Sixteen is not a number the reader needs, so here is the site itself.

Shaping a nanobody against a ribonucleotide reductase activating protein

One glutamate on this target sits where two loops of a nanobody meet, accepting a hydrogen bond from a tyrosine in one and pairing with a lysine in the other. Around it lies a helical surface with more glutamates and a stretch of leucines and isoleucines. The target is the anaerobic ribonucleoside-triphosphate reductase activating protein of Epilithonimonas vandammei, or possibly one domain of it, and the binder is a 120-residue nanobody. Every structure and binding effect described here is computed, not measured.

Target sequence: MLNPETFEKLLLKYSETITCVIFMGGEWSCLELLILINIVKEFSLKVALYTGLNEKQIQRKYPELLNILDFIKTGKWISSLGGLDKLKTNQILKDLRSGEILNKYFLH

Starting nanobody: EVQLVESGGGLVQAGGSLRLSCAASGFTSNAYLETWYRQAPGKEREWVAAIFRRGPIYYADSVKGRFTISRDNSKNTVYLQMNSLKPEDTAVYYCNVLIKLPSGRFRDYWGQGTQVTVSS

Predicted complex (target, then binder):
């Protein structure tokens, strides 16, 4: 688990070369995740969360994350449905600022 | 040296209200995050409300709409207004202050806790 000090050092090192930080899970430790997200926003970077929960679950359990994230990918991995590059997928990538579903940019 | 003293706990009937205070001494202008935690007997300590220095306020789902965190910088004090209290809110409530030092290091400090007991 990254602590805030180590995380900020990583961002200082890479902030000029990246545009977005993606968190893979961690919503179950919501305050710790919020601390890290607030550090990202201090560097004026975009922030995303990839979660196995669906949007209804996130809205019910962690609505505060929807207010601060720029992007969210919801839906657990189900091998028969595939990922964002499949029309059948249960996974949704959403731009939380505009409300746009971004899955279409992953189709061929 | 940073010291945190919680007060305002006590016994209250379900549906009632209490206001907790966390008075800080030794500093306060450098606080990055101030958080109320609680711990019920036999359970892990859990956060309930947090206020960042720059204004974002967050609540755990179990207290949203009932608890309000606030800060009075002139008194170096953080408050937790607890309304519509339920027996499951019974716990020792702790104040935590996270300080971001100029070096980028983070240090946190804990108070001793104040007991809140909600009777049915």
């Amino acid at each position: 688990m990254l602590n805030p000090e180590t995380f900020e050092k990583l961002l200082l090192k890479y902030s000029e070369t990246i545009t977005c930080v993606i968190f893979m899970g961690g919503e179950w430790s919501c305050l710790e995740l919020l601390i890290l997200i607030n550090i990202v926003k201090e560097f004026s970077l975009k922030v995303a969360l990839y979660t196995g929960l669906n949007e209804k679950q996130i809205q019910r359990k962690y609505p505060e994350l929807l207010n601060i994230l720029d992007f969210i990918k919801t839906g657990k991995w189900i091998s028969s449905l595939g990922g964002l590059d499949k029309l059948k997928t249960n996974q949704i990538l959403k731009d939380l600022r505009s409300g746009e579903i971004l899955n279409k940019y992953f189709l061929h | 040296e940073v010291q945190l003293v919680e007060s305002g706990g006590g016994l209250v009937q379900a549906g009632g209200s209490l206001r907790l205070s966390c008075a800080a001494s030794g500093f306060t202008s450098n606080a990055y995050l101030e958080t109320w935690y609680r711990q019920a007997p036999g359970k892990e300590r859990e956060w309930v409300a947090a206020i960042f220095r720059r204004g974002p306020i967050y609540y755990a789902d179990s207290v949203k709409g009932r608890f309000t965190i606030s800060r009075d910088n002139s008194k170096n004090t953080v408050y937790l207004q607890m309304n519509s209290l339920k027996p499951e809110d019974t716990a020792v409530y702790y104040c935590n202050v996270l300080i971001k030092l100029p070096s980028g290091r983070f240090r946190d400090y804990w108070g001793q806790g104040t007991q809140v007991t909600v009777s049915s």

Numbering runs sequentially along each chain, without an antibody numbering scheme. The glutamate is the target's E42, and its partners are the binder's Y32 in CDR1 and K100 in CDR3. K100 also pairs with target E8, while binder R105 and F106 lie against target E5. Binder L33, W47, F52 and Y58 cover the stretch formed by the target's L31, L34, I35 and N38. Each mutant is compared with the parent, meaning the best design so far.

1. G104H, in CDR3, makes predicted binding stronger. Glycine has no side chain and only grazes the target's E5 and E8. The histidine hydrogen-bonds to E8 and rests against both that residue and target L12, while binder F106 gains a contact with E8. A ring with polar nitrogens plausibly suits a spot where a carboxylate lies beside a leucine, since it can serve both. This mutant becomes the parent.

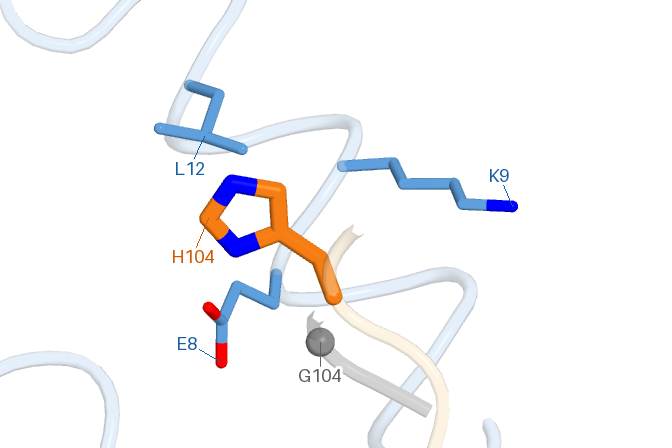
G104H beside target E8, K9 and L12, with the old side chain in gray, the new one in orange and the target's residues in blue. Only one of the repeated predictions is pictured each time, with dashes for its possible hydrogen bonds; some don't hold up in repeat predictions, and the text doesn't count them.

2. Y58L and Y59M, both in CDR2, leave predicted binding about where it was. Y58 lies against the target's L34 and E64, and leucine keeps those contacts while adding C30 and L31. Position 59 hardly reaches E64 with either side chain. The wider nonpolar contact brings no net gain in this pairing, and the parent stays.

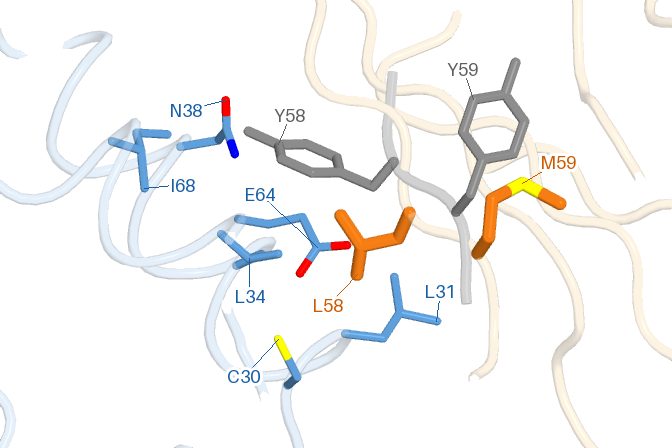
Y58L and Y59M with target C30, L31, L34, N38, E64 and I68.

3. With K100R in CDR3, predicted binding is essentially unchanged. Arginine forms the same salt bridges to the target's E8 and E42 that lysine does, so either positive side chain appears to fit between them. Elsewhere, binder R53 loses a salt bridge that it makes to E42 in the parent. The swap is not kept.

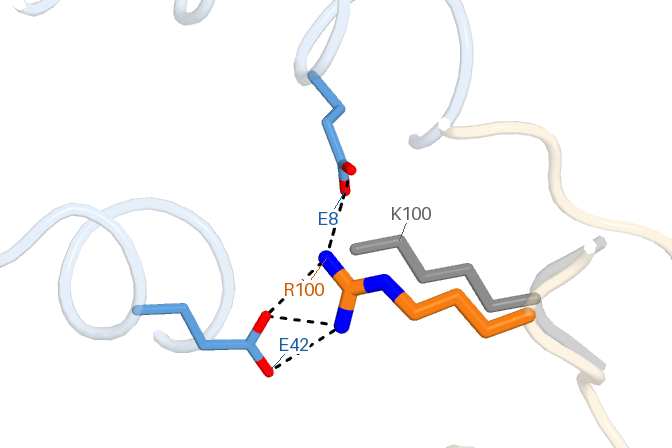
K100R with target E8 and E42.

4. Predicted binding is far weaker after F106H in CDR3. The parent's phenylalanine lies across the target's P4, E5 and E8, whereas the mutant cannot be placed on the target with confidence, so its contacts are unknown. Histidine is smaller and more polar, and a likely reading is that this spot needs a broad nonpolar ring against the proline and the carbon stems of the glutamates. F106 stays.

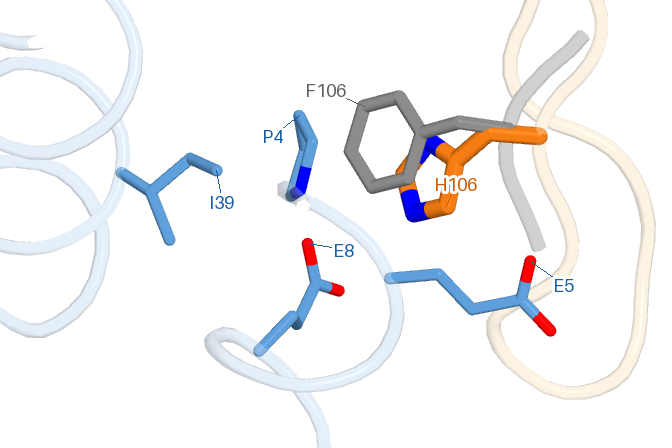
F106H laid onto the parent's pose, with target P4, E5, E8 and I39.

5. Combining Y32D in CDR1 with R53F in CDR2 gives weaker predicted binding. Y32 touches the target's I39 and E42 and hydrogen-bonds to the latter, but aspartate puts a negative charge close to that glutamate. R53 gives up its salt bridge to E42, and the phenylalanine finds no lasting partner. Repulsion and lost attraction could both contribute, and the pair is dropped.

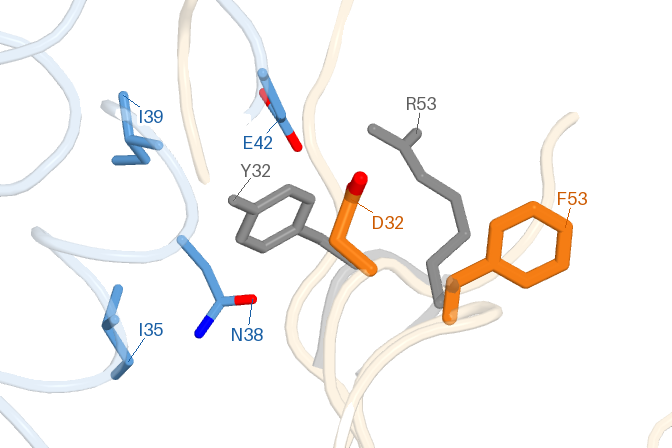
Y32D and R53F with target I35, N38, I39 and E42.

6. The CDR2 swaps F52Q and Y59F weaken predicted binding. In the parent, F52 covers the target's I35 and N38, while Y59 only brushes E64. No reliable arrangement emerges for the mutant. Trading a contacting aromatic ring for a polar amide is the more likely cause, although the two swaps are not tested separately. Neither is kept.

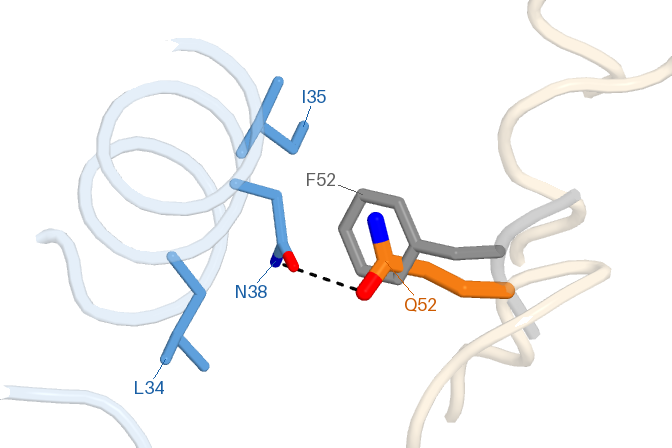
F52Q with target L34, I35 and N38.

7. R105H, in CDR3, makes little difference to predicted binding. In this parent the arginine rests against target E5, and histidine keeps that contact and adds a hydrogen bond to it. The position seems not to depend on arginine in particular, and the extra bond does not register as a gain. The parent is unchanged.

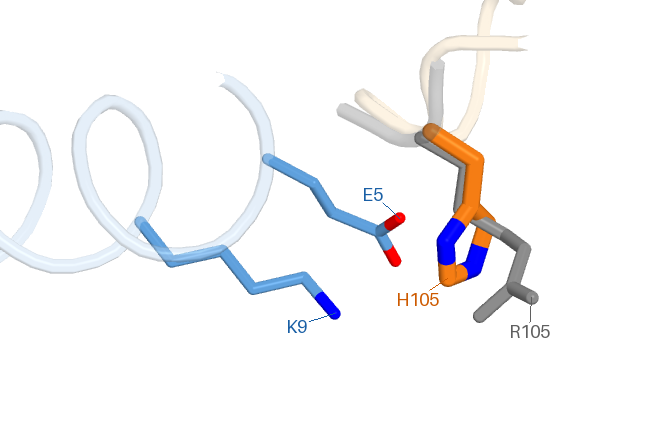
R105H with target E5 and K9.

8. L33D and T35R in CDR1, together with Y58H in CDR2, make predicted binding much weaker. In the parent, binder L33 meets target I35, binder T35 sits at the fringe of target L31, and binder Y58 meets target L34 and E64. The mutant's placement is too uncertain to show new contacts. Bringing charges and a polar ring to a largely oily surface is probably costly, but no single swap can be blamed. All are discarded.

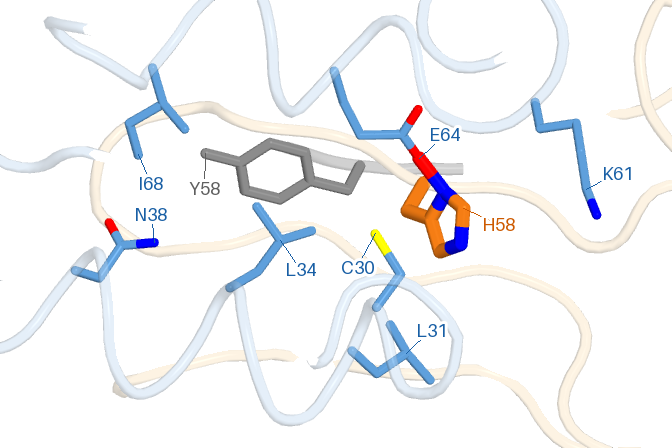
Y58H with target C30, L31, L34, N38, K61, E64 and I68.

9. Predicted binding holds level with R54Y in CDR2. The arginine touches target E42, whereas the tyrosine makes no consistent contact, and neighboring binder R53 again loses its salt bridge to E42. This suggests that the CDR2 arginines' contacts with that glutamate contribute little. The swap is not carried forward.

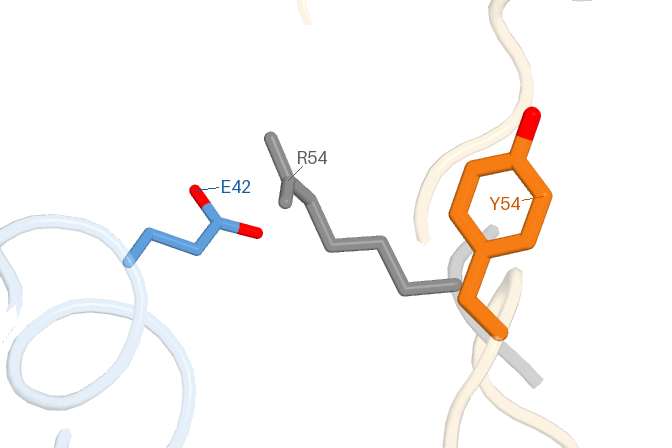
R54Y with target E42.

10. L33N in CDR1 leaves predicted binding much the same. Asparagine largely withdraws from target I35, which the leucine rests against, while binder Y32 gains a hydrogen bond to the backbone of I35. The new bond may offset the lost contact, or the leucine may simply add little. A neutral polar residue is tolerated here, but the parent keeps L33.

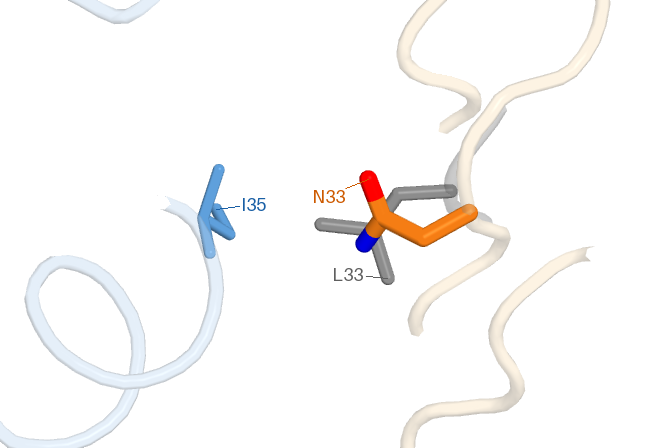
L33N with target I35.

11. Weaker predicted binding follows from L33F in CDR1, Y59D in CDR2 and R105L in CDR3. F33 keeps the contact with target I35 and extends to L31, D59 remains at the margin of target E64, and L105 still touches target E5. These contacts do not explain the loss. One possibility is charge, since the mutant adds a negative residue and removes a positive one while facing an acidic site. The parent stays.

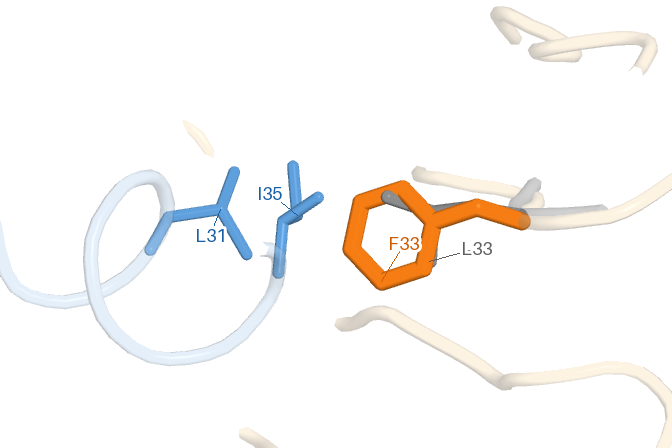
L33F with target L31 and I35.

12. Pairing P56S in CDR2 with H104G in CDR3 leaves predicted binding weaker. Position 56 only skims target N38 as either proline or serine. Returning to glycine at 104 removes the hydrogen bond to target E8 and the contacts with E8 and L12, and binder K100 also loses its salt bridge to E42. The serine may play a part, but the result agrees with the first mutant, which isolates the value of the histidine. H104 is retained.

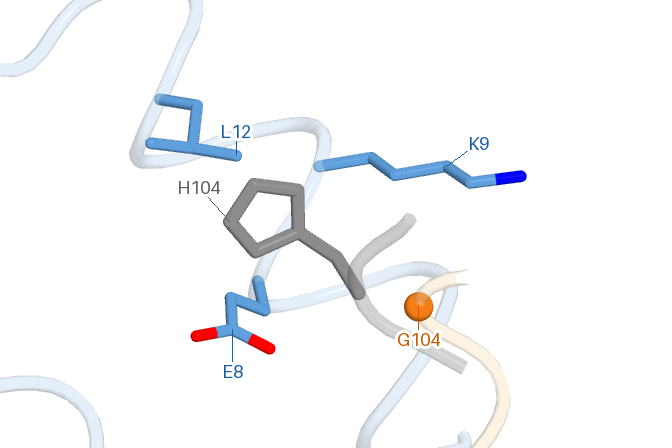
H104G with target E8, K9 and L12.

13. P56T and Y58W in CDR2, with K100R in CDR3, strengthen predicted binding. Threonine settles against target L34, where proline only skims N38. Tryptophan covers target C30, L31 and L34 but gives up E64. Arginine keeps the salt bridges to target E8 and E42 and also lies along E42.

Nearby, binder W47 gains a contact with target E32 and binder A50 with target L31, while binder Y32 slips off E42 and hydrogen-bonds to the backbone of target I35. K100R alone is neutral in the earlier mutant, so fuller coverage of the nonpolar patch is a reasonable explanation, though the swaps may work together. This mutant is the new parent.

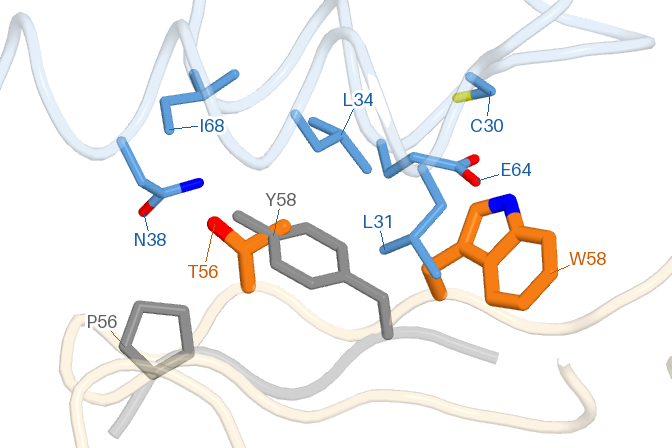
Y58W and P56T with target C30, L31, L34, N38, E64 and I68.

14. Predicted binding becomes far weaker with F52W and T56D in CDR2 plus R100G in CDR3. In the parent, F52 spans the target's L31, L34, I35 and N38, T56 touches L34, and R100 links E8 and E42. The mutant yields no trustworthy complex. Tryptophan may crowd the patch, aspartate places a charge by a leucine, and glycine cannot form salt bridges, so any of them could be responsible. None is kept.

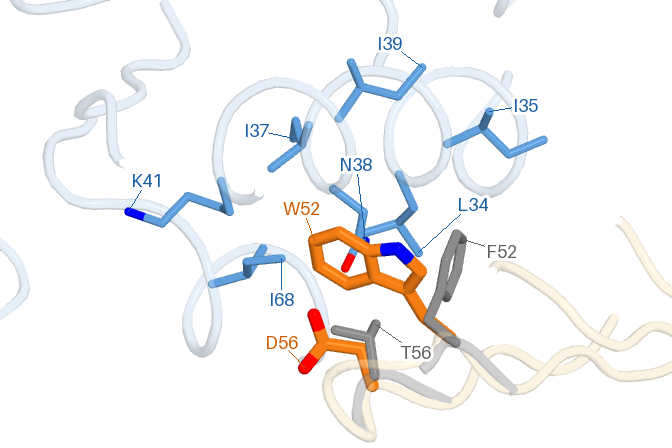
F52W and T56D laid onto the parent's pose, with target L34, I35, N38, I39 and K41.

15. R53S in CDR2, with R100I and F106G in CDR3, also gives much weaker predicted binding. The swaps remove the side chains that pair with target E42 and E8, along with the ring that now covers target P4, E5, E8 and I39. How the mutant would sit is unresolved. The outcome fits the earlier sensitivity of F106, but cannot tell us how much the lost charges matter. The parent stays.

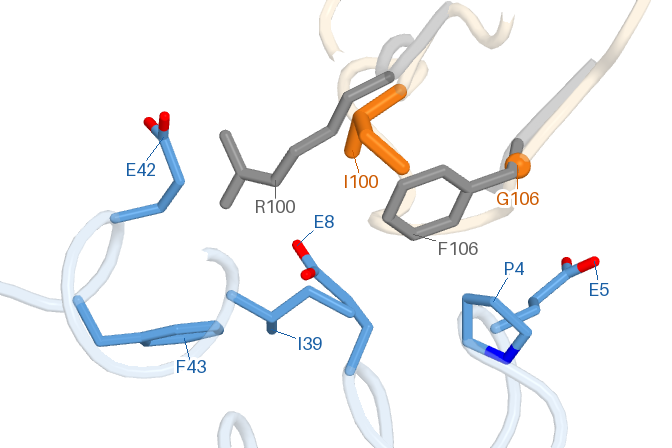
F106G and R100I laid onto the parent's pose, with target P4, E5, E8, I39, E42 and F43.

16. With Y32F in CDR1 and W58L in CDR2, predicted binding is stronger. F32 keeps the tyrosine's contacts with target N38 and I39 but loses its hydrogen bonds to the backbone of I35 and I39. L58 covers target C30, L31 and L34 as tryptophan does and regains E64, while binder W47 and A50 lose their recently gained contacts.

The tyrosine's hydroxyl is evidently dispensable in this setting, and a compact leucine may fit well alongside T56. Leucine at 58 brings no gain in the second mutant, however, so the benefit could come from F32 or from the combination. Both swaps are kept.

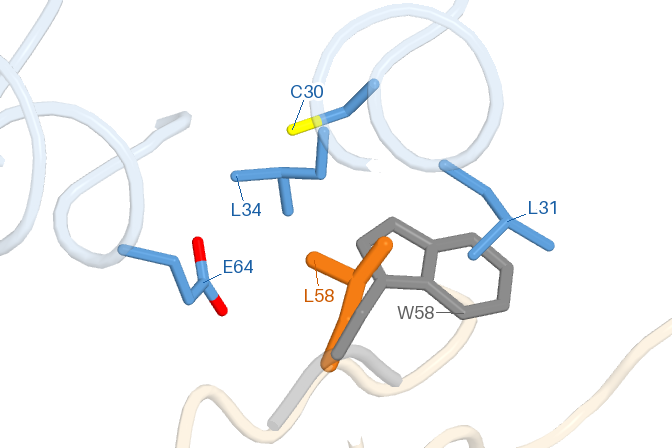
W58L with target C30, L31, L34 and E64.

That last mutant is the best design overall. It differs from the start by Y32F, P56T, Y58L, K100R and G104H, its interface is modelled with confidence, and its predicted binding is far stronger than the starting nanobody's.

Final nanobody: EVQLVESGGGLVQAGGSLRLSCAASGFTSNAFLETWYRQAPGKEREWVAAIFRRGTILYADSVKGRFTISRDNSKNTVYLQMNSLKPEDTAVYYCNVLIRLPSHRFRDYWGQGTQVTVSS

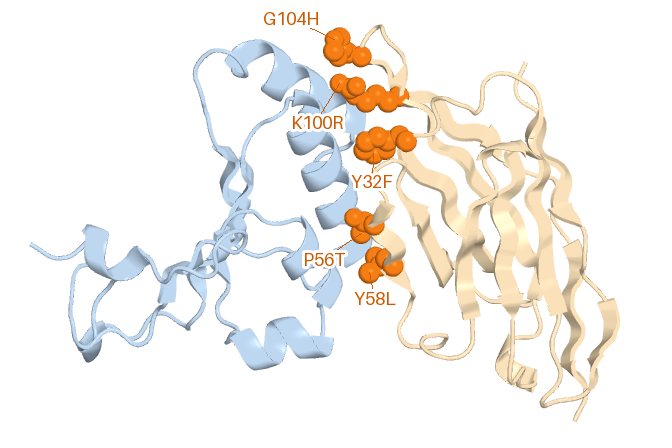
The final complex, with the target in pale blue, the binder in pale orange and the side chains that differ from the start as orange spheres.

On the acidic side of this site, the predictions favor a binder with phenylalanine at 106, lying over target P4, E5, E8 and I39, and histidine at 104, meeting target E8 and L12. These are the positions best supported by single swaps. They also favor lysine or arginine at 100, between target E8 and E42, although that charge is only ever removed alongside other changes.

On the nonpolar side, the predictions favor phenylalanine at 52, threonine at 56 and a hydrophobic residue such as leucine at 58, joining W47 over the target's C30, L31, L34 and I35. An aromatic ring at 32 covers target N38 and I39. Binder positions 33, 54 and 105 each tolerate at least one substitution. The changes to avoid, mostly inferred from combined swaps, are negative charge near the target's glutamates, charged groups against its leucine and isoleucine patch, and a smaller or more polar residue in place of F52 or F106.